# Designing a minibinder against TsaE

The target is the tRNA threonylcarbamoyladenosine biosynthesis protein TsaE, from Pseudomonadota.

Target sequence: MSHLIAAPDEVSLRALGRTFAAVLAPGDVVYLEGELGAGKTVFVRGILSGMGYSGVVVSPTYTLAEEYPTAAGPVVHYDLYRLQSPHELELLGMREHADGRRICLIEWPGRGQGHLPDATWVVTLCYADKGRAIAFTGQRPLPQSLAGDT

Starting binder, a 74-residue minibinder: RSPLEILKEEYGITEENYEEFIKRFREIAEKSKNLQIIAKAEVMAAMLELGVKIKPLKEIKKKIEELEKKVKKQ

Every structure and every change in binding described here is a computed prediction, and none has been measured.

Trial 1. The first trial makes three swaps on the binder's third helix: L35W, V43N and M47W. L35 lies against the target's A119, T120, W121, V122, T137 and G138, while V43 touches the target's T124 and M47 its L4. Should the binder carry all three, its affinity is predicted to fall. The variant has no reliable bound pose, so there are no new contacts to inspect. Two bulky tryptophans may crowd the interface, and asparagine may be a poor substitute for a nonpolar contact, but the effects can't be separated. The starting design stays.

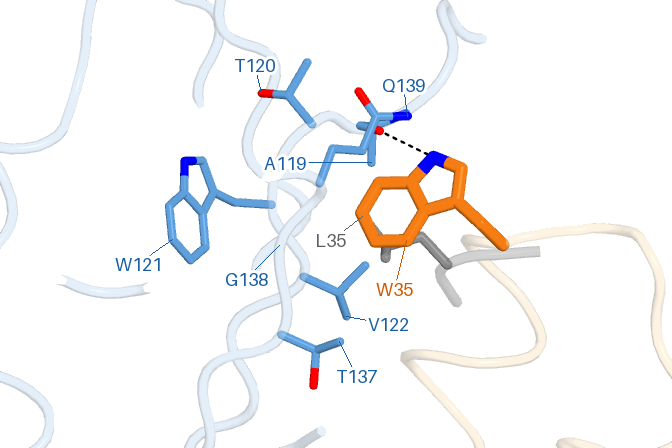
L35W beside the target's A119 to V122 and T137 to Q139, with the old side chain in gray, the new one in orange and target residues in blue. Dashes in these pictures mark polar contacts in a single prediction; the text goes by what most predictions agree on, which may be fewer bonds.

Trial 2. The binder's A39, also on the third helix, rests its methyl group on the target's strand residues V122 and T137. A39G is worth a look, because it lowers predicted binding by removing just that methyl. The model can no longer place the binder with confidence. The methyl probably fills a small space against the strands, and glycine may also loosen the helix. The swap is dropped.

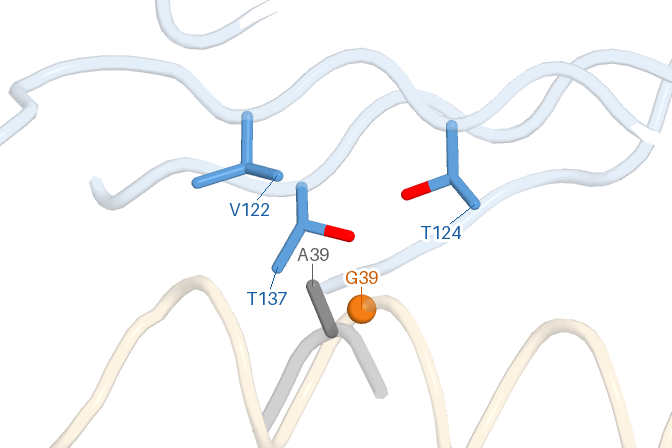
A39G, shown with the target's V122, T124 and T137.

Trial 3. L35Q changes only the binder leucine that covers the target's A119 to V122, T137 and G138. The L35Q variant is expected to lose affinity for the target. No dependable pose emerges. Glutamine is not far from leucine in size, but it ends in an amide that needs water or hydrogen-bond partners, and this largely nonpolar patch probably offers too little of either. Leucine stays.

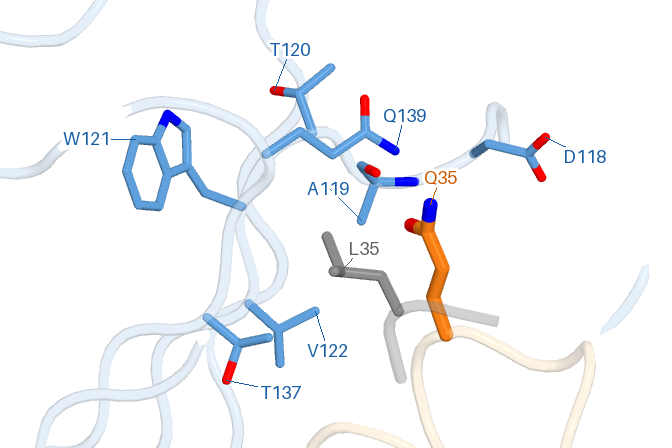
L35Q among the target's D118 to V122, T137 and Q139.

Trial 4. Next come A39V, E42Q and V52D together. The binder's A39 sits on the target's V122 and T137, E42 touches the target's M1 and S2 and hydrogen-bonds to S2, and V52, in a loop, only grazes the target's Y127 and A128. Predicted binding after these swaps is weaker, and the binder's position becomes uncertain. Valine may be too wide for the space alanine fills, glutamine removes a charge from a hydrogen-bonding site, and aspartate adds one at the edge. Any of these could be responsible, and none is kept.

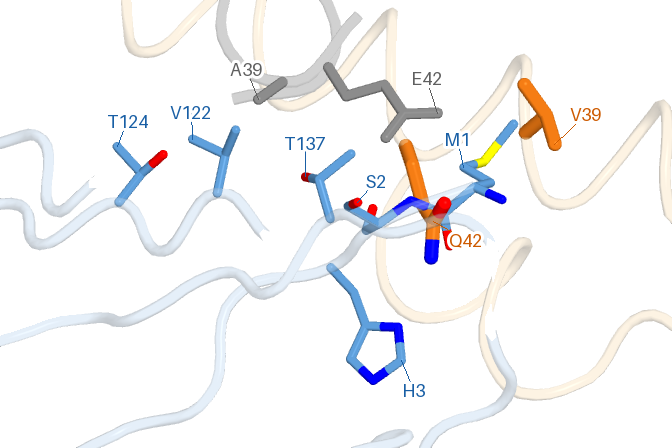
E42Q and A39V, with the variant laid onto the earlier design's pose near the target's M1 to H3, V122, T124 and T137.

Trial 5. This trial combines Q36E, A39K and M47R. The binder's Q36 leans on the target's Y31 and hydrogen-bonds to its E33, A39 meets the target's V122 and T137, and M47 meets its L4. With these swaps on the binder, modelled affinity decreases relative to the best design so far. No convincing complex forms. Glutamate at 36 would face the like charge of E33, and the other two swaps put long, positive side chains where nonpolar ones made contact. Each is a plausible cause, and all three are discarded.

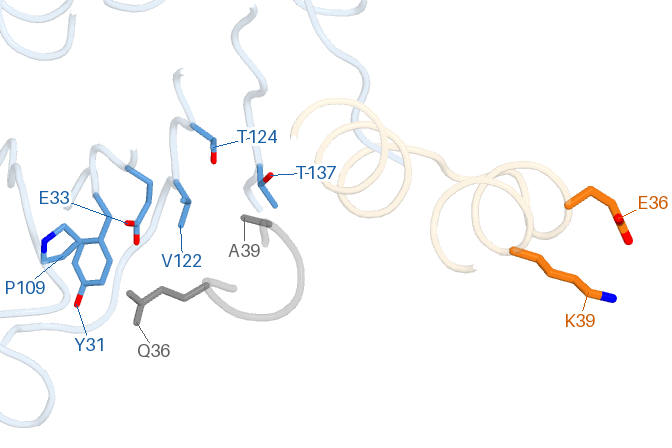
Q36E and A39K, with the variant laid onto the earlier design's pose by the target's Y31, E33, P109, V122, T124 and T137.

Trial 6. R26L, V52D and K53Y change the binder's rim. R26, on the second helix, brushes the target's M1, while the loop residues V52 and K53 lightly touch the target's Y127, with V52 also near A128. Given these swaps, predicted binding drops. The model finds no pose it trusts, which such faint contacts do little to explain. V52D has now appeared in two weaker variants, though never alone, so it is only a suspect. The starting design remains the best design so far.

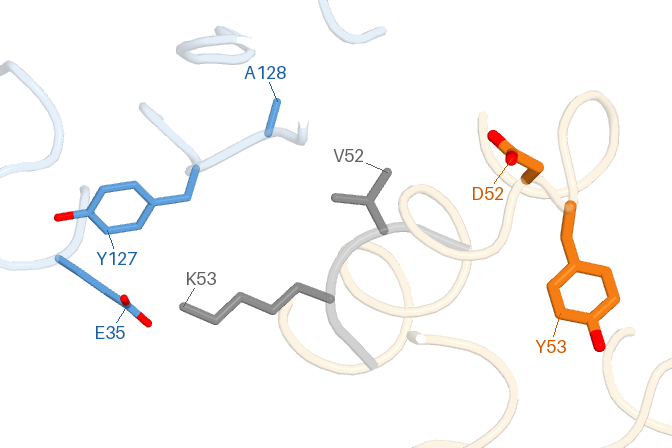
V52D and K53Y, with the variant laid onto the earlier design's pose next to the target's E35, Y127 and A128.

Trial 7. The swaps here are L35F, E42Y and K70E. The binder's L35 covers the target patch around V122 and T137, E42 hydrogen-bonds to the target's S2, and K70, on the fourth helix, has no lasting contact with the target. Should the binder carry this set, its affinity is expected to fall. Again no pose is reliable. A rigid ring may fit the patch less well than leucine, and tyrosine is unlikely to reproduce glutamate's hydrogen bonds, but neither idea is tested on its own here. The set is dropped.

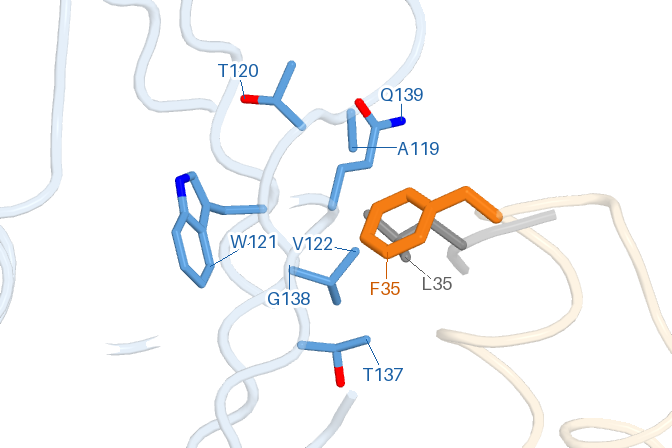
L35F against the target's A119 to V122 and T137 to Q139.

Trial 8. L35Y replaces the same binder leucine, over the target's A119 to V122, T137 and G138, this time with no other change. It is worth a look, because it impairs predicted binding all by itself. The complex is left without a credible pose. Taken with glutamine, and less directly with tryptophan and phenylalanine, this suggests that the patch needs both leucine's nonpolar surface and its compact, branched shape. L35 is kept.

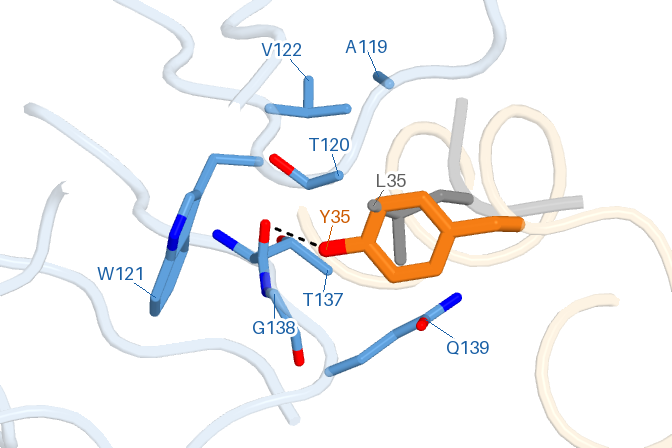
L35Y against the target's A119 to V122 and T137 to Q139.

Trial 9. A45I enlarges a third-helix binder residue that makes no regular contact with the target. The A45I variant is predicted to gain affinity. Isoleucine makes no steady contact in this model either, and the binder's E42 loses its touch on the target's M1, so the contacts don't explain the gain. Better packing within the binder is one possibility. A45I is carried forward in the new best design so far.

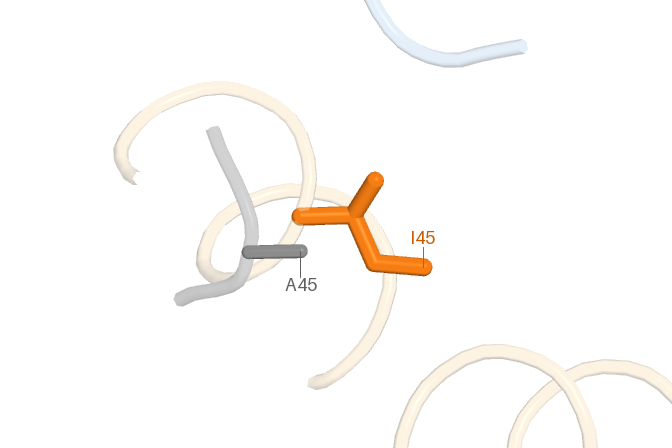
A45I, with no target residue close enough to be drawn.

Trial 10. L50Q swaps a leucine farther along the binder's third helix, where it rests against the target's L4. Computed binding after L50Q is stronger. Glutamine keeps the contact with L4 and adds a hydrogen bond to its backbone. Elsewhere, the binder's A46 now reaches the target's H3, and K53 settles against the target's Y127. The same leucine-to-glutamine swap hurt at position 35, and the likely difference is that the target's N-terminal stretch offers a backbone partner for the amide. L50Q joins A45I.

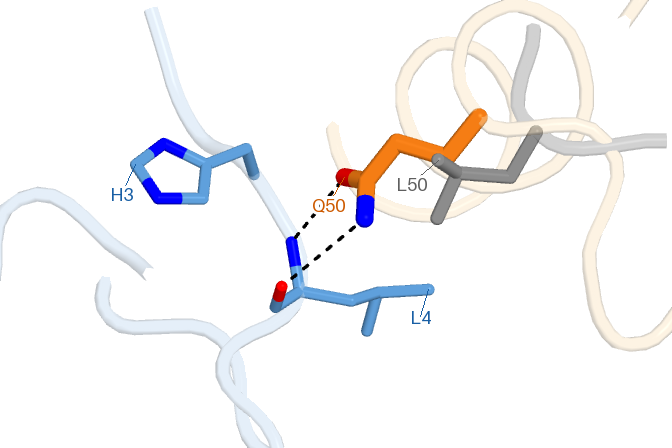
L50Q beside the target's H3 and L4.

Trial 11. Q36R, A46G and L57A arrive together. The binder's Q36 touches the target's Y31 and hydrogen-bonds to its E33, A46 lies against the target's S2, H3 and L4, and L57, on the fourth helix, has no steady target contact. With these swaps on the binder, predicted affinity increases relative to the best design so far. R36 stays on Y31 and forms a salt bridge with E33, G46 only skims S2 and L4, and A57 still makes no contact. The binder's E42 also regains the target's M1, and V52 picks up the target's L4. The charge pair is an appealing explanation, and glycine may give the target's N-terminus room to settle, but no swap can take the credit alone. All three are carried forward.

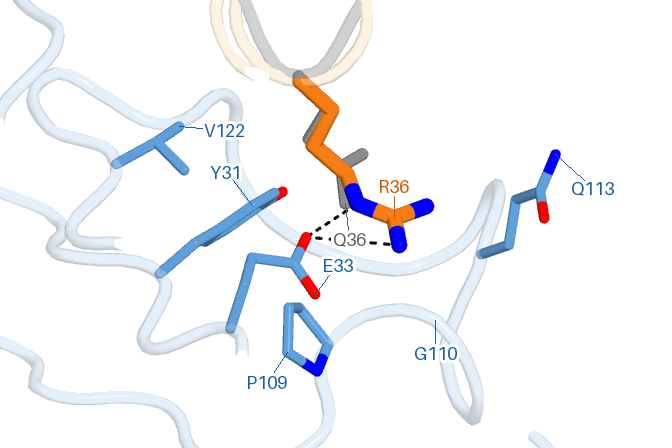
Q36R with the target's Y31, E33, P109, G110, Q113 and V122.

Trial 12. I6T puts a smaller, polar side chain on the binder's first helix, where I6 has no consistent contact with the target. Given I6T, predicted binding stays about level. Threonine makes no contact either, and the binder's E42 slips off the target's M1 at no evident cost. This position is probably too far from the interface for the change to matter much. The swap is not adopted.

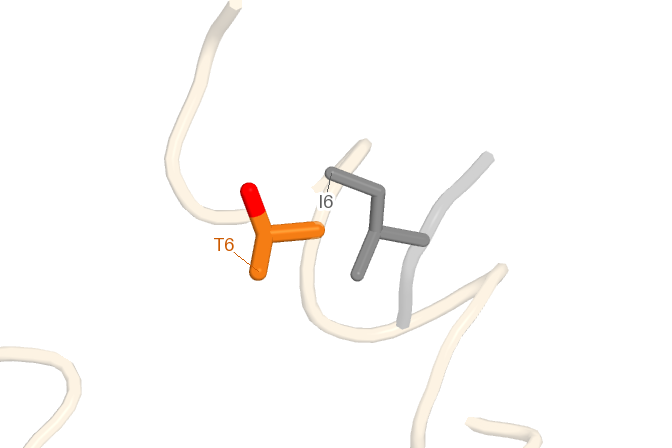
I6T, with no target residue near enough to appear.

Trial 13. I54P changes the loop between the binder's third and fourth helices, at a residue with no steady hold on the target. Should the binder carry I54P, its affinity is predicted to fall sharply. Proline makes no target contact, but the pose shifts and the binder's E42 loses the target's M1. That same loss cost little in the previous trial, so it is unlikely to be the cause. Proline restricts the backbone and might reshape the loop in this particular sequence, though the contacts don't establish that. I54 stays.

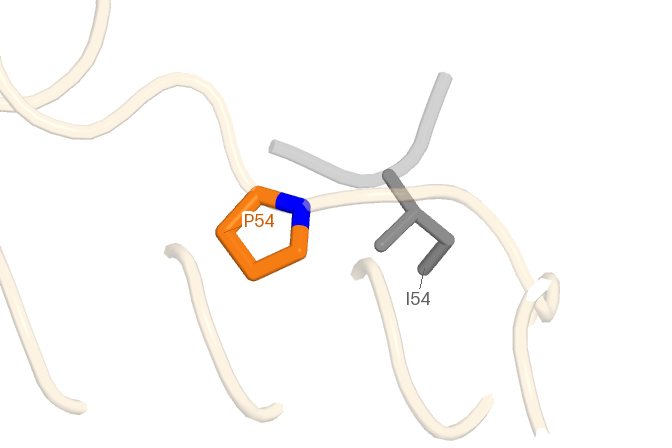
I54P, with the old binder laid onto the new pose and no target residue close enough to be drawn.

Trial 14. I37L alters the binder residue next to R36, one that doesn't regularly touch the target. The swap is worth a look, because it hardly moves predicted binding. Leucine also stays clear of the target, and the contact between the binder's E42 and the target's M1 disappears once more. Exchanging two nonpolar side chains of equal size probably disturbs little here. The best design so far is unchanged.

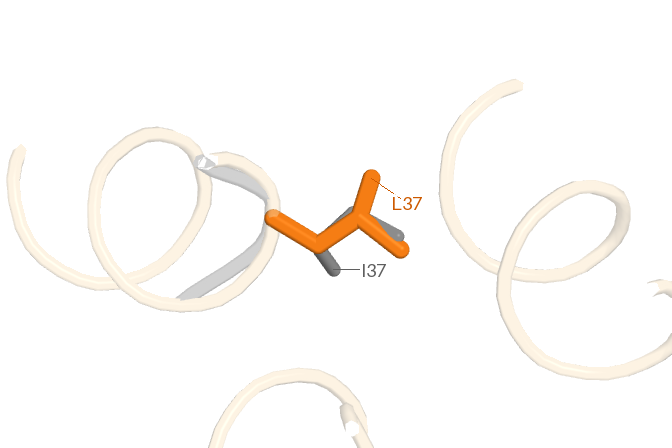
I37L, with no target residue within drawing range.

Trial 15. I6T, I37L and I54P are now combined, at three binder positions that lack steady target contacts. This variant is expected to keep roughly the affinity of the best design so far. None of the new side chains engages the target, and the large penalty of I54P alone does not appear. The other swaps may compensate, or the prediction may be unstable around this loop; the contacts can't tell us which. Proline at 54 is therefore not always harmful, but the combination is not kept.

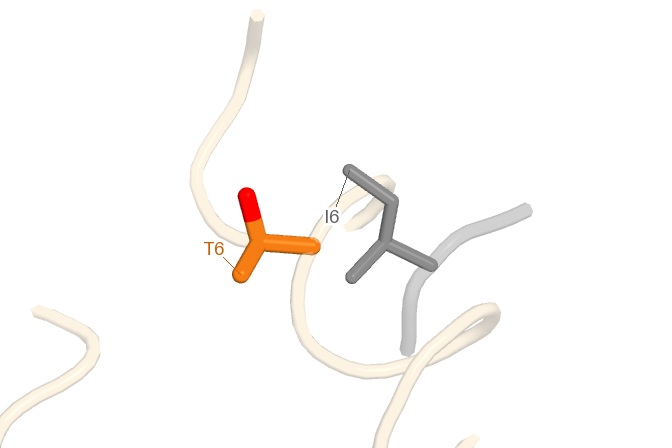
I6T, with the old binder laid onto the new pose and no target residue close enough to be drawn.

Trial 16. M47F replaces a third-helix methionine that, in the best design so far, lies against the target's C126. Predicted binding after M47F is much weaker. Phenylalanine keeps C126 and also reaches the target's L4, so an added contact is no guarantee of a better design. A stiff ring probably fits between those residues less comfortably than flexible methionine. That is consistent with the weaker variants carrying tryptophan or arginine here, although both had other swaps. M47 stays.

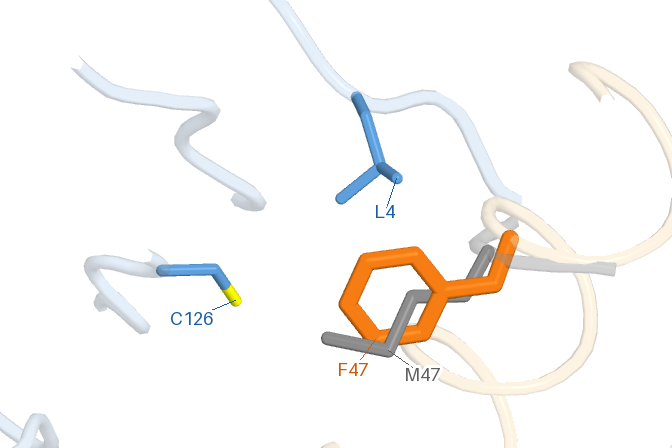
M47F with the target's L4 and C126.

Trial 17. This trial makes the swaps L35K, A39G and G46R. The binder's L35 covers the target's A119 to V122, T137 and G138, A39 rests on V122 and T137, and G46 just brushes the target's S2 and L4. With these swaps on the binder, modelled affinity decreases greatly relative to the best design so far. No trustworthy pose remains. Lysine brings a charge to a mostly nonpolar patch, A39G was unfavorable alone in the starting design, and arginine may crowd the target's N-terminus. Their shares of the loss are unknown, and none is kept.

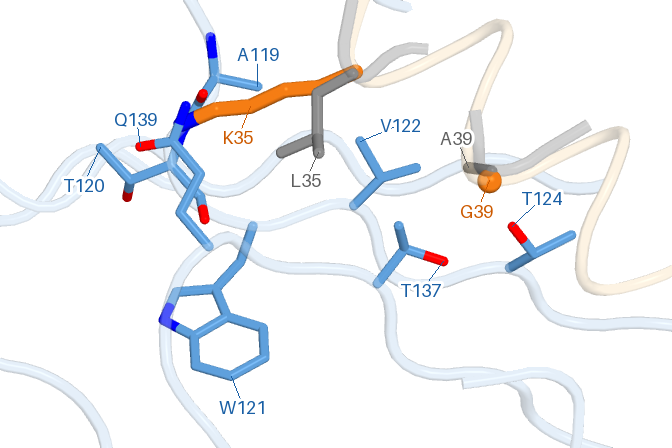
L35K and A39G, with the variant laid onto the earlier design's pose by the target's A119 to V122, T124, T137 and Q139.

The best design overall comes from trial 11 and carries Q36R, A45I, A46G, L50Q and L57A. It is predicted to bind far better than the starting design, and its interface is modelled with confidence.

Final binder: RSPLEILKEEYGITEENYEEFIKRFREIAEKSKNLRIIAKAEVMIGMLEQGVKIKPAKEIKKKIEELEKKVKKQ

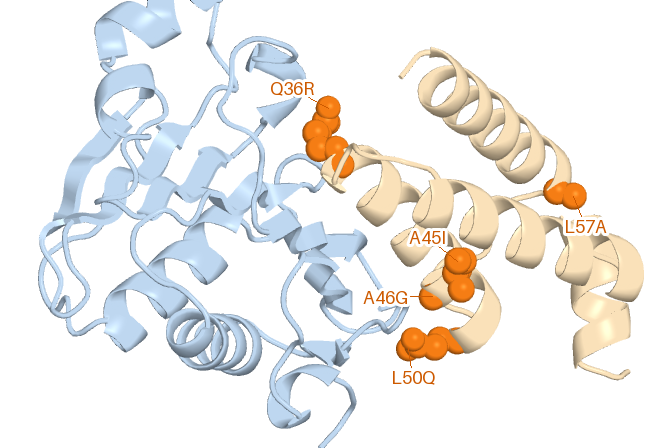
The whole final complex, with the target in pale blue, the binder in pale orange and the side chains that differ from the start as orange spheres.

So what does TsaE want from a binder? The predictions favor a helix laid against its strands, with closely fitted nonpolar side chains at the center. That means leucine at binder position 35 over the target's A119 to V122, T137 and G138, and alanine at 39 against V122 and T137. Valine at 43 meets the target's T124, though it was never changed alone, and flexible methionine at 47 meets the target's C126.

Around that center, the predictions favor polar side chains that have a partner. In the final model, the binder's R36 pairs with the target's E33 and rests on Y31, E42 hydrogen-bonds to the target's T137 and the backbone of M1, and Q50 hydrogen-bonds to the target's H3 and the backbone of L4. The binder's K53 forms a salt bridge with the target's E35 and lies on Y127. Of these, only Q50 is supported by a single swap. Nonpolar I45 and V52 round out the hold on the target's N-terminus, touching S2 and L4 respectively in this model, with a small residue at 46 alongside.

The predictions argue against polar or aromatic replacements at binder position 35, glycine at 39 and a ring at 47. With less certainty, since these came only in combinations or gave mixed results, they also discourage larger residues at 39, an acid at 36 or 52, a long side chain at 46 and proline at 54.